The starting design was a 125-residue nanobody against ThiS, a thiamine biosynthesis protein from Aquificaceae.

Target sequence: MRIKVNGEYFDFEKPINILELIEFFGVKLRPVGLAVAINEDIVPKSKYQETFVKDGDCVEIIELVGGG

Starting nanobody: QVQLVESGGGSVQAGGSLRLSCAASGQDIGDHPRGWFRQAPGKEREGVAALAPGYGATYYADSVKGRFTVSLDNAKNTVYLQMNSLKPEDTALYYCAAMEGPYGYINRPEEYAYWGQGTQVTVSA

The two are predicted to dock like this:
């Protein structure tokens, strides 16, 4: 499975949901200052664990620095 | 302390192959990510290939995907970069790197704590 994350391609041998994906990149789940979009559609934080990325997905992980 | 030693660099004609090795010694870094980076004269250091064994995850720069393969031999604490179909544009000093922790953007050099001294790869037309 190959996905694009913040403009760069990554390959994963196993299915990965959004919660696992942000953990992989060292991004902590938090109520403010974090957004994730798949193919330009923002995913609600309540859906992270049940939302799996698919081969060819474009993922944007958006963090607000200083707003922490 | 973790020490990384690269080997396997050299000169090769375009279309040829090389295999780089990077042996880790000192503290056990387990399944923390390992990466290969390169720097050509007058250019910034760039990520080439990386792997995170704990997630079964890999990264390849667009310019090398399909030609380069990164792998890890856990028993020897050695990461490899198999470079096939080499091009003159691949000429650079190649660095091995390892993260101090298990998480981070494996393609970004600023995420890496331990670095080797580099091995030169030269590809002639």
């Amino acid at each position: 499975m190959r996905i694009k994350v913040n403009g760069e391609y990554f390959d994963f041998e196993k299915p990965i949901n959004i919660l696992e994906l942000i953990e992989f990149f060292g991004v902590k789940l938090r109520p403010v200052g974090l957004a994730v979009a798949i193919n330009e559609d923002i995913v609600p934080k309540s859906k992270y664990q049940e939302t799996f990325v698919k081969d060819g997905d474009c993922v944007e992980i958006i963090e607000l620095v200083g707003g922490g | 302390q973790v020490q990384l030693v690269e080997s396997g660099g050299g000169s090769v004609q375009a279309g040829g192959s090389l295999r780089l090795s990077c042996a880790a010694s000192g503290q056990d870094i387990g399944d923390h990510p390992r990466g290969w980076f390169r720097q050509a004269p007058g250019k910034e250091r760039e990520g080439v290939a990386a792997l995170a064994p704990g997630y079964g995850a890999t990264y390849y720069a667009d310019s090398v995907k399909g030609r380069f393969t990164v792998s890890l031999d856990n028993a020897k604490n050695t990461v490899y970069l198999q470079m096939n179909s080499l091009k003159p544009e691949d000429t650079a000093l190649y660095y091995c790197a390892a993260m101090e922790g298990p998480y981070g953007y494996i393609n970004r050099p600023e995420e890496y704590a331990y670095w080797g001294q580099g091995t030169q790869v030269t590809v002639s037309a």

Structures and outcomes here were computed rather than measured, so any effect on binding is at best a plausible guess. Numbering runs sequentially along each chain, not by an antibody scheme.

CDR2 lay along a target strand and the loop after it, making backbone hydrogen bonds to the target's Asp11 and Glu13. CDR3 made another to Phe24, in a target helix. Side chains from both loops covered an aromatic patch formed by the target's Phe10, Phe12, Phe24 and Phe25, while framework residues Asp62 and Lys65 met the target's Tyr9 and Arg2, respectively.

## Step 1: Y55L

Tyr55, in CDR2, hydrogen-bonded to the target's Glu23 and rested on Phe24. With leucine there, the design ranked about the same, and the starting design remained the current lead. Leu55 gave up the hydrogen bond but touched Phe12 as well as Phe24, so greasy contact may have offset the loss.

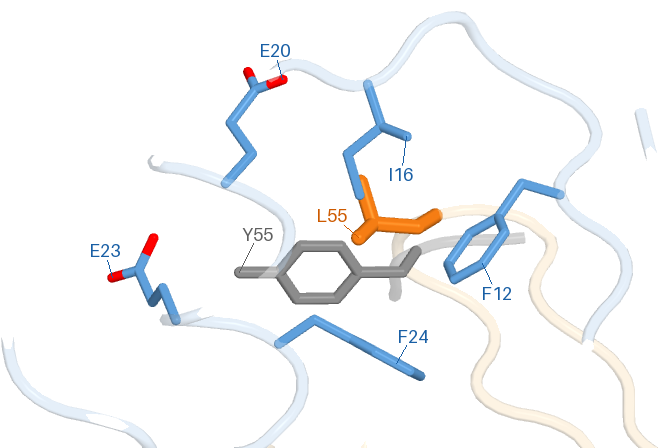
Y55L near the target's Phe12, Glu23 and Phe24, with the old side chain gray, the new one orange and target residues blue. Throughout, dashed lines are the polar contacts of just the one model drawn; the text goes by what most predictions agree on, which may be fewer bonds.

## Step 2: G104H

Gly104, in CDR3, made the backbone hydrogen bond to the target's Phe24. Histidine ranked worse and was dropped. The variant could not be placed reliably, perhaps because a side chain crowds this close approach to the helix.

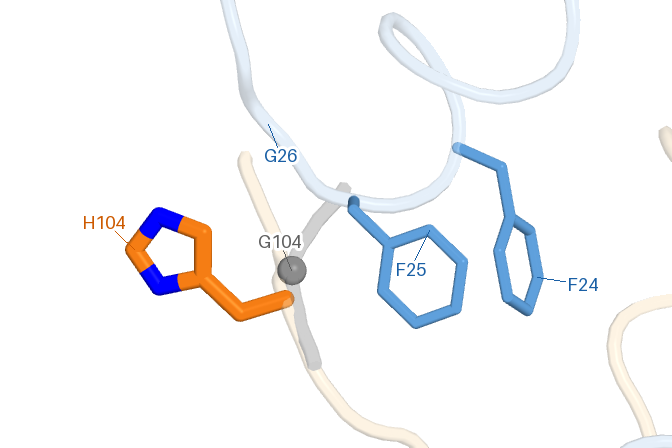
G104H beside the target's Phe24, Phe25 and Gly26.

## Step 3: T58F

Thr58, in CDR2, paired its backbone with the target's Asp11. Phenylalanine made binding more likely, by the model, and this variant became the current lead. Phe58 kept the pairing and lay against the target's Glu13, probably adding buried surface. Nearby, the nanobody's Asn107 replaced Tyr59 as hydrogen-bond partner of the target's Glu8, and Asp62 left the target's Tyr9.

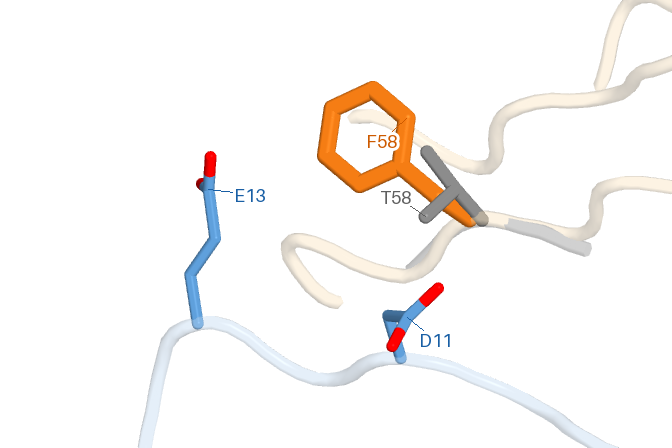
T58F with the target's Asp11 and Glu13.

## Step 4: A52F

Ala52, in CDR2, sat against the target's Phe24. The phenylalanine variant ranked far worse and was discarded. No convincing bound arrangement emerged, which suggests that a ring does not fit where a methyl group already reaches the target.

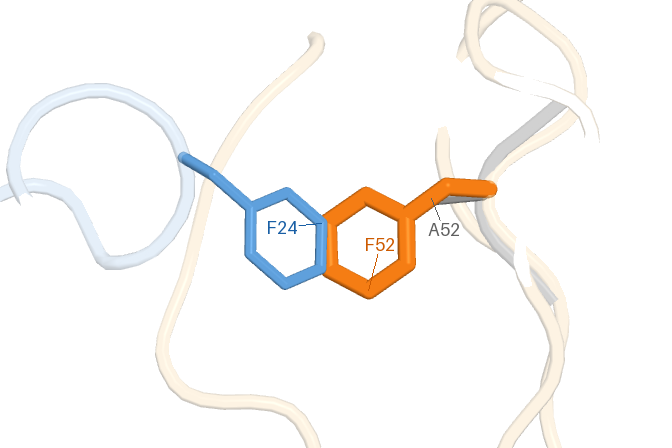
A52F laid onto the earlier design's pose, next to the target's Phe24.

## Step 5: G104L

Leucine was tried in place of Gly104, the backbone partner of the target's Phe24. By the model, binding became far less likely, and glycine stayed. As with histidine, the pose was uncertain. Polar and greasy replacements had both cost ground, pointing to a lack of room or a backbone shape that favors glycine.

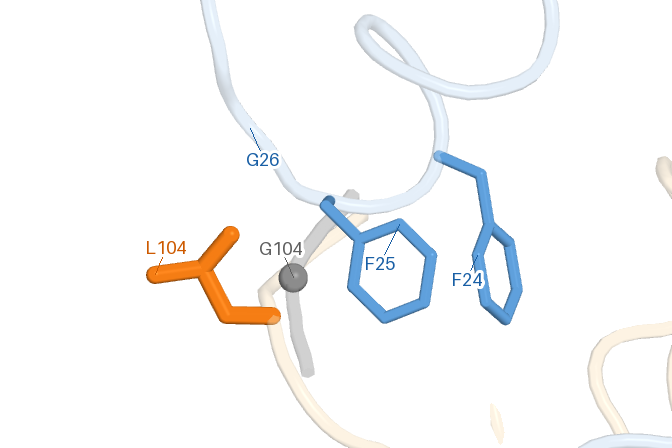
G104L alongside the target's Phe24, Phe25 and Gly26.

## Step 6: R108V

Arg108, in CDR3, only grazed the target's Glu8. Valine ranked worse and was not kept. It made no consistent contact with the target, and neighboring Asn107 lost its hydrogen bond to Glu8. A positive charge may help near this acidic residue even with little direct contact.

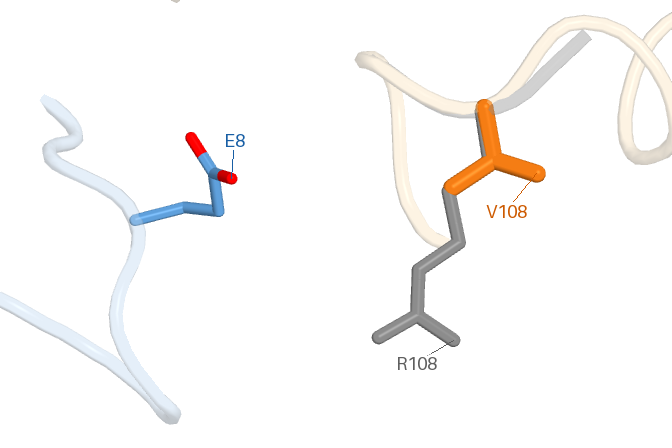
R108V near the target's Glu8.

## Step 7: Y55V

Valine replaced Tyr55, which bonded to the target's Glu23 and leaned on Phe24. The design ranked worse, leaving the current lead unchanged. Like leucine, Val55 touched Phe12 and Phe24 without the hydrogen bond. The contacts alone do not explain the difference, though shorter valine may fill the space less well.

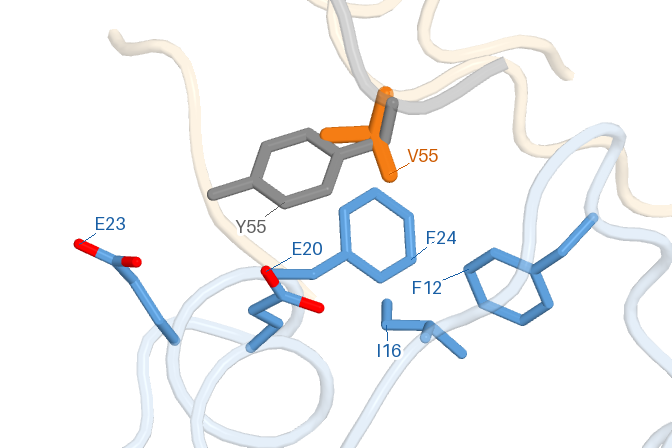
Y55V among the target's Phe12, Glu23 and Phe24.

## Step 8: N107F

Asn107, in CDR3, hydrogen-bonded to the target's Glu8 and rested on Phe10. Phenylalanine left the nanobody far less likely to bind, by the model, and was rejected. Its placement on the target was unreliable. The ring cannot supply the hydrogen bond and may also be too large.

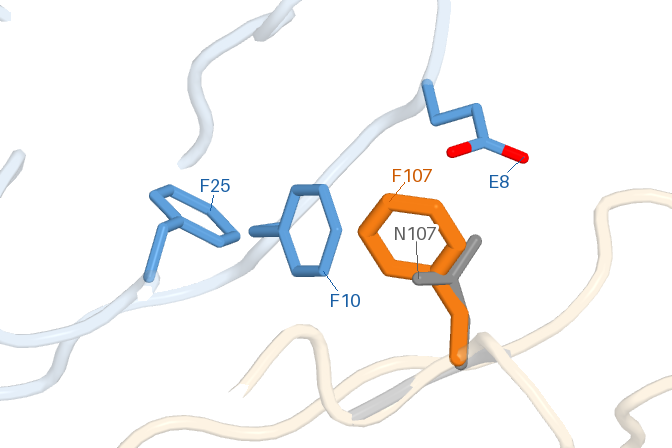
N107F laid onto the earlier design's pose, with the target's Glu8, Phe10 and Phe25.

## Step 9: F58Y

Phe58 paired with the backbone of the target's Asp11 and lay on Glu13. Tyrosine made no real difference to the ranking, so phenylalanine was retained. Tyr58 preserved those contacts and added a hydrogen bond to Glu13, which may be worth little if water can satisfy the same groups.

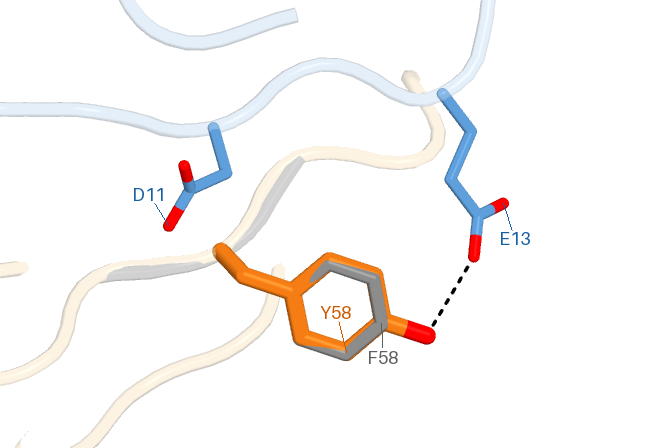
F58Y by the target's Asp11 and Glu13.

## Step 10: G56A

Gly56, in CDR2, made a backbone hydrogen bond to the target's Glu13. Alanine ranked better and joined T58F in the current lead. Ala56 kept the bond while nestling against the target's Glu13 and Lys14. The methyl group probably filled a small gap and may have steadied the loop.

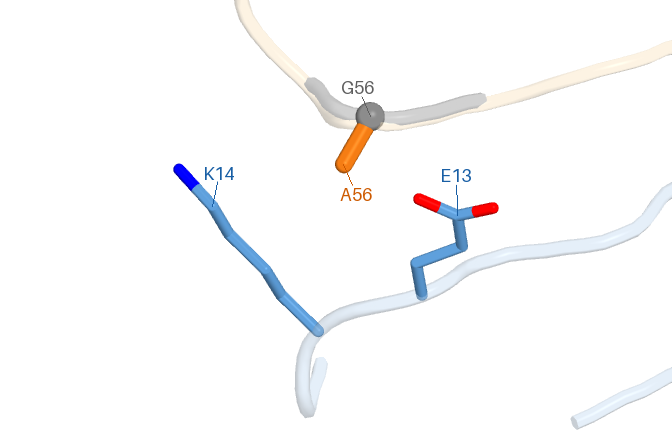
G56A against the target's Glu13 and Lys14.

## Step 11: N107W

Tryptophan took the place of Asn107, which contacted the target's Glu8 and Phe10. The variant ranked far worse and was set aside. Again no dependable pose was found. Tryptophan can donate a hydrogen bond, so bulk looked the likelier problem.

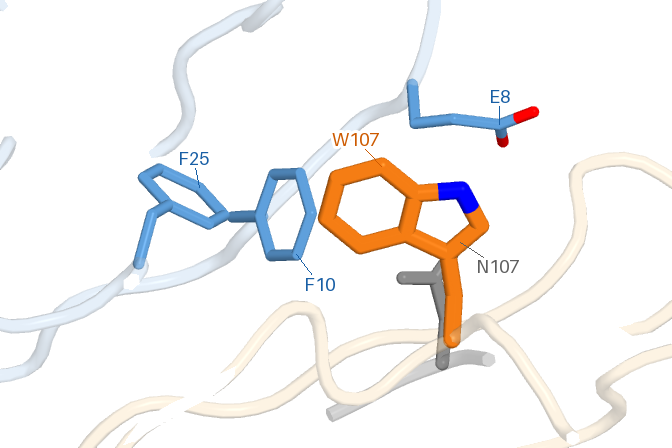
N107W with the target's Glu8, Phe10 and Phe25.

## Step 12: Y105W

In the current lead, Tyr105 of CDR3 hydrogen-bonded to the target's Asn6 and lay on Phe25. By the model, tryptophan made the design more likely to bind, and it was carried forward. Trp105 lost the hydrogen bond but spread across the target's Val5, Asn6, Phe10 and Phe25. The broader ring presumably covered this largely hydrophobic surface more fully.

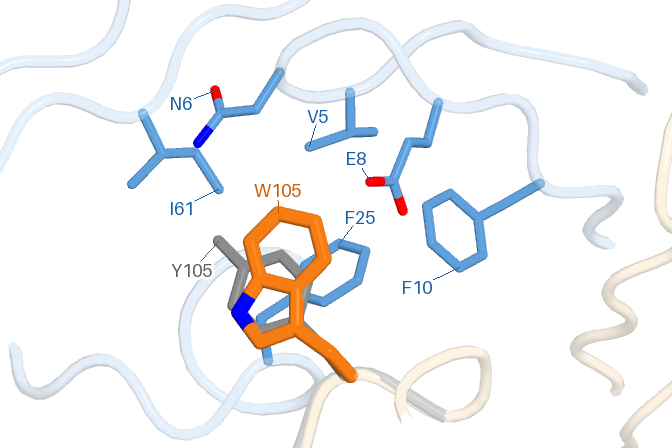
Y105W amid the target's Val5, Asn6, Phe10 and Phe25.

## Step 13: Y59Q

Tyr59, in CDR2, lay against the target's Phe10. A far worse ranking followed with glutamine, so tyrosine stayed. Gln59 still touched Phe10, but the nanobody's Asn107 no longer did, and Trp105 lost the target's Val5. The tyrosine ring may both cover Phe10 and brace CDR3.

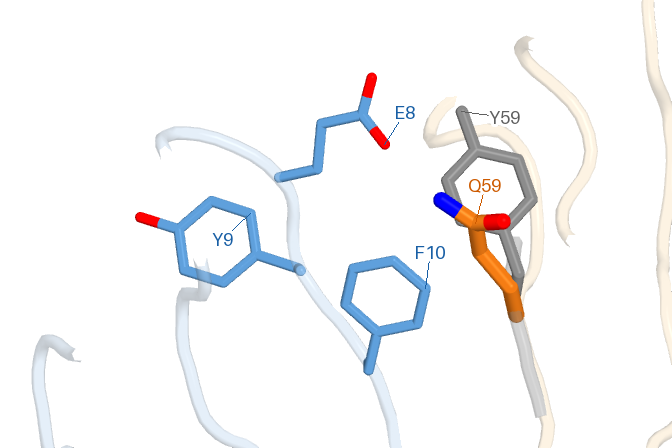
Y59Q near the target's Glu8, Tyr9 and Phe10.

## Step 14: A57F

Ala57, in CDR2, was tucked against the target's Phe12 and Phe24. With phenylalanine, the model found binding far less likely, and the mutation was dropped. Phe57 reached Phe10 and Phe25 as well, yet wider contact did not help. The ring may have been wedged into too tight a space.

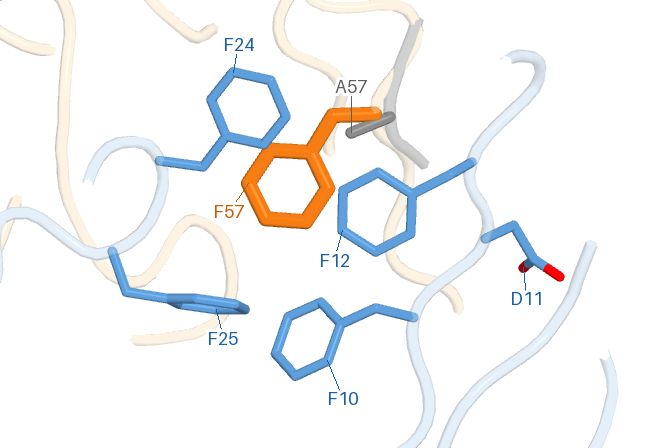
A57F among the target's Phe10, Phe12, Phe24 and Phe25.

## Step 15: A57I

Isoleucine was tried at Ala57, the same position facing the target's Phe12 and Phe24. It ranked worse, and alanine was kept. Ile57 added contact with Phe10, but the nanobody's Tyr55 lost its bond to Glu23, and Ala56 stopped packing against Glu13. Extra bulk seemed to nudge CDR2 out of place, consistent with the larger penalty for phenylalanine.

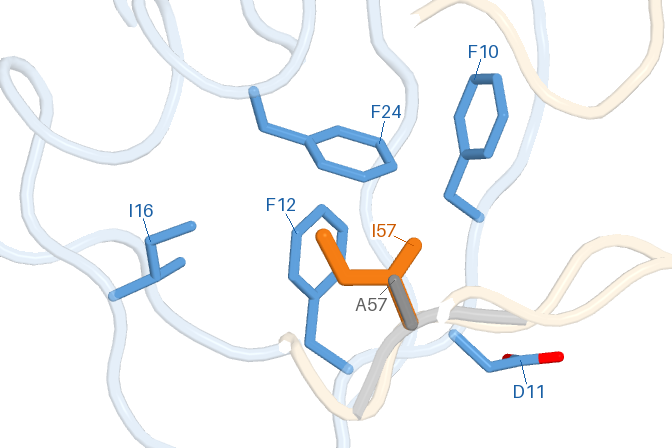
A57I facing the target's Phe10, Phe12 and Phe24.

## Step 16: N107Y

Tyrosine replaced Asn107, still bonded to the target's Glu8 and touching Phe10. This design ranked far worse and was not adopted. Tyr107 touched both residues without the hydrogen bond, and the nanobody's Trp105 lost contact with Phe10. All the aromatic replacements here had fared similarly, suggesting a site suited to a small polar side chain.

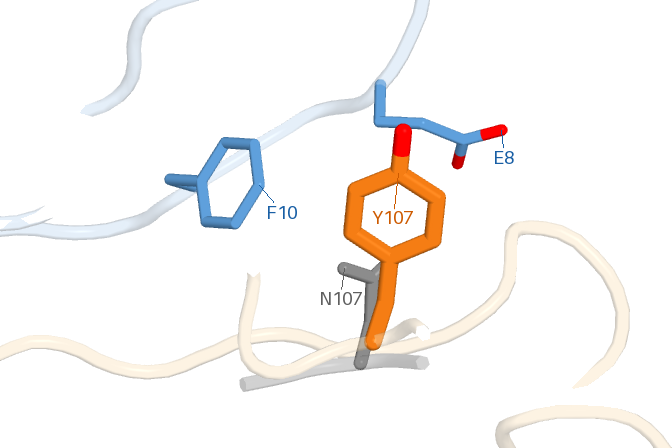
N107Y next to the target's Glu8 and Phe10.

## The final design

The best design carried G56A + T58F + Y105W and ranked far better than the start. Confidence in its predicted interface was moderate.

Final sequence: QVQLVESGGGSVQAGGSLRLSCAASGQDIGDHPRGWFRQAPGKEREGVAALAPGYAAFYYADSVKGRFTVSLDNAKNTVYLQMNSLKPEDTALYYCAAMEGPYGWINRPEEYAYWGQGTQVTVSA

Its modelled salt bridges joined the nanobody's Asp62, Lys65 and Arg108 to the target's Arg2, Asp11 and Glu8, respectively, although Lys65 also remained close to the like-charged Arg2.

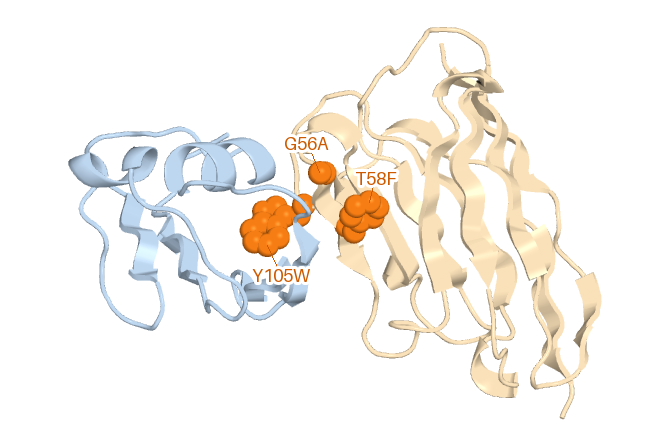
The final complex, with the target pale blue, the nanobody pale orange and the side chains that differ from the start as orange spheres.

## What this target wants

The predictions favored a binder that covers the target's aromatic patch while keeping backbone hydrogen bonds to Asp11, Glu13 and Phe24. On the nanobody, broad rings were preferred at certain positions: tryptophan at 105, tyrosine at 59, and phenylalanine or tyrosine at 58. Position 55 accepted tyrosine or leucine, and Ile106, never varied, also lay on the patch.

Where the chains came closest, the model preferred small residues: alanine at 52, 56 and 57, and glycine at 104. Near the target's Glu8, it favored polar Asn107 and positively charged Arg108. The changes it disfavored were added bulk at 52, 57 or 104, aromatic rings at 107, valine at 55 or 108, and glutamine at 59. Extra contacts appeared to help only where there was room for them.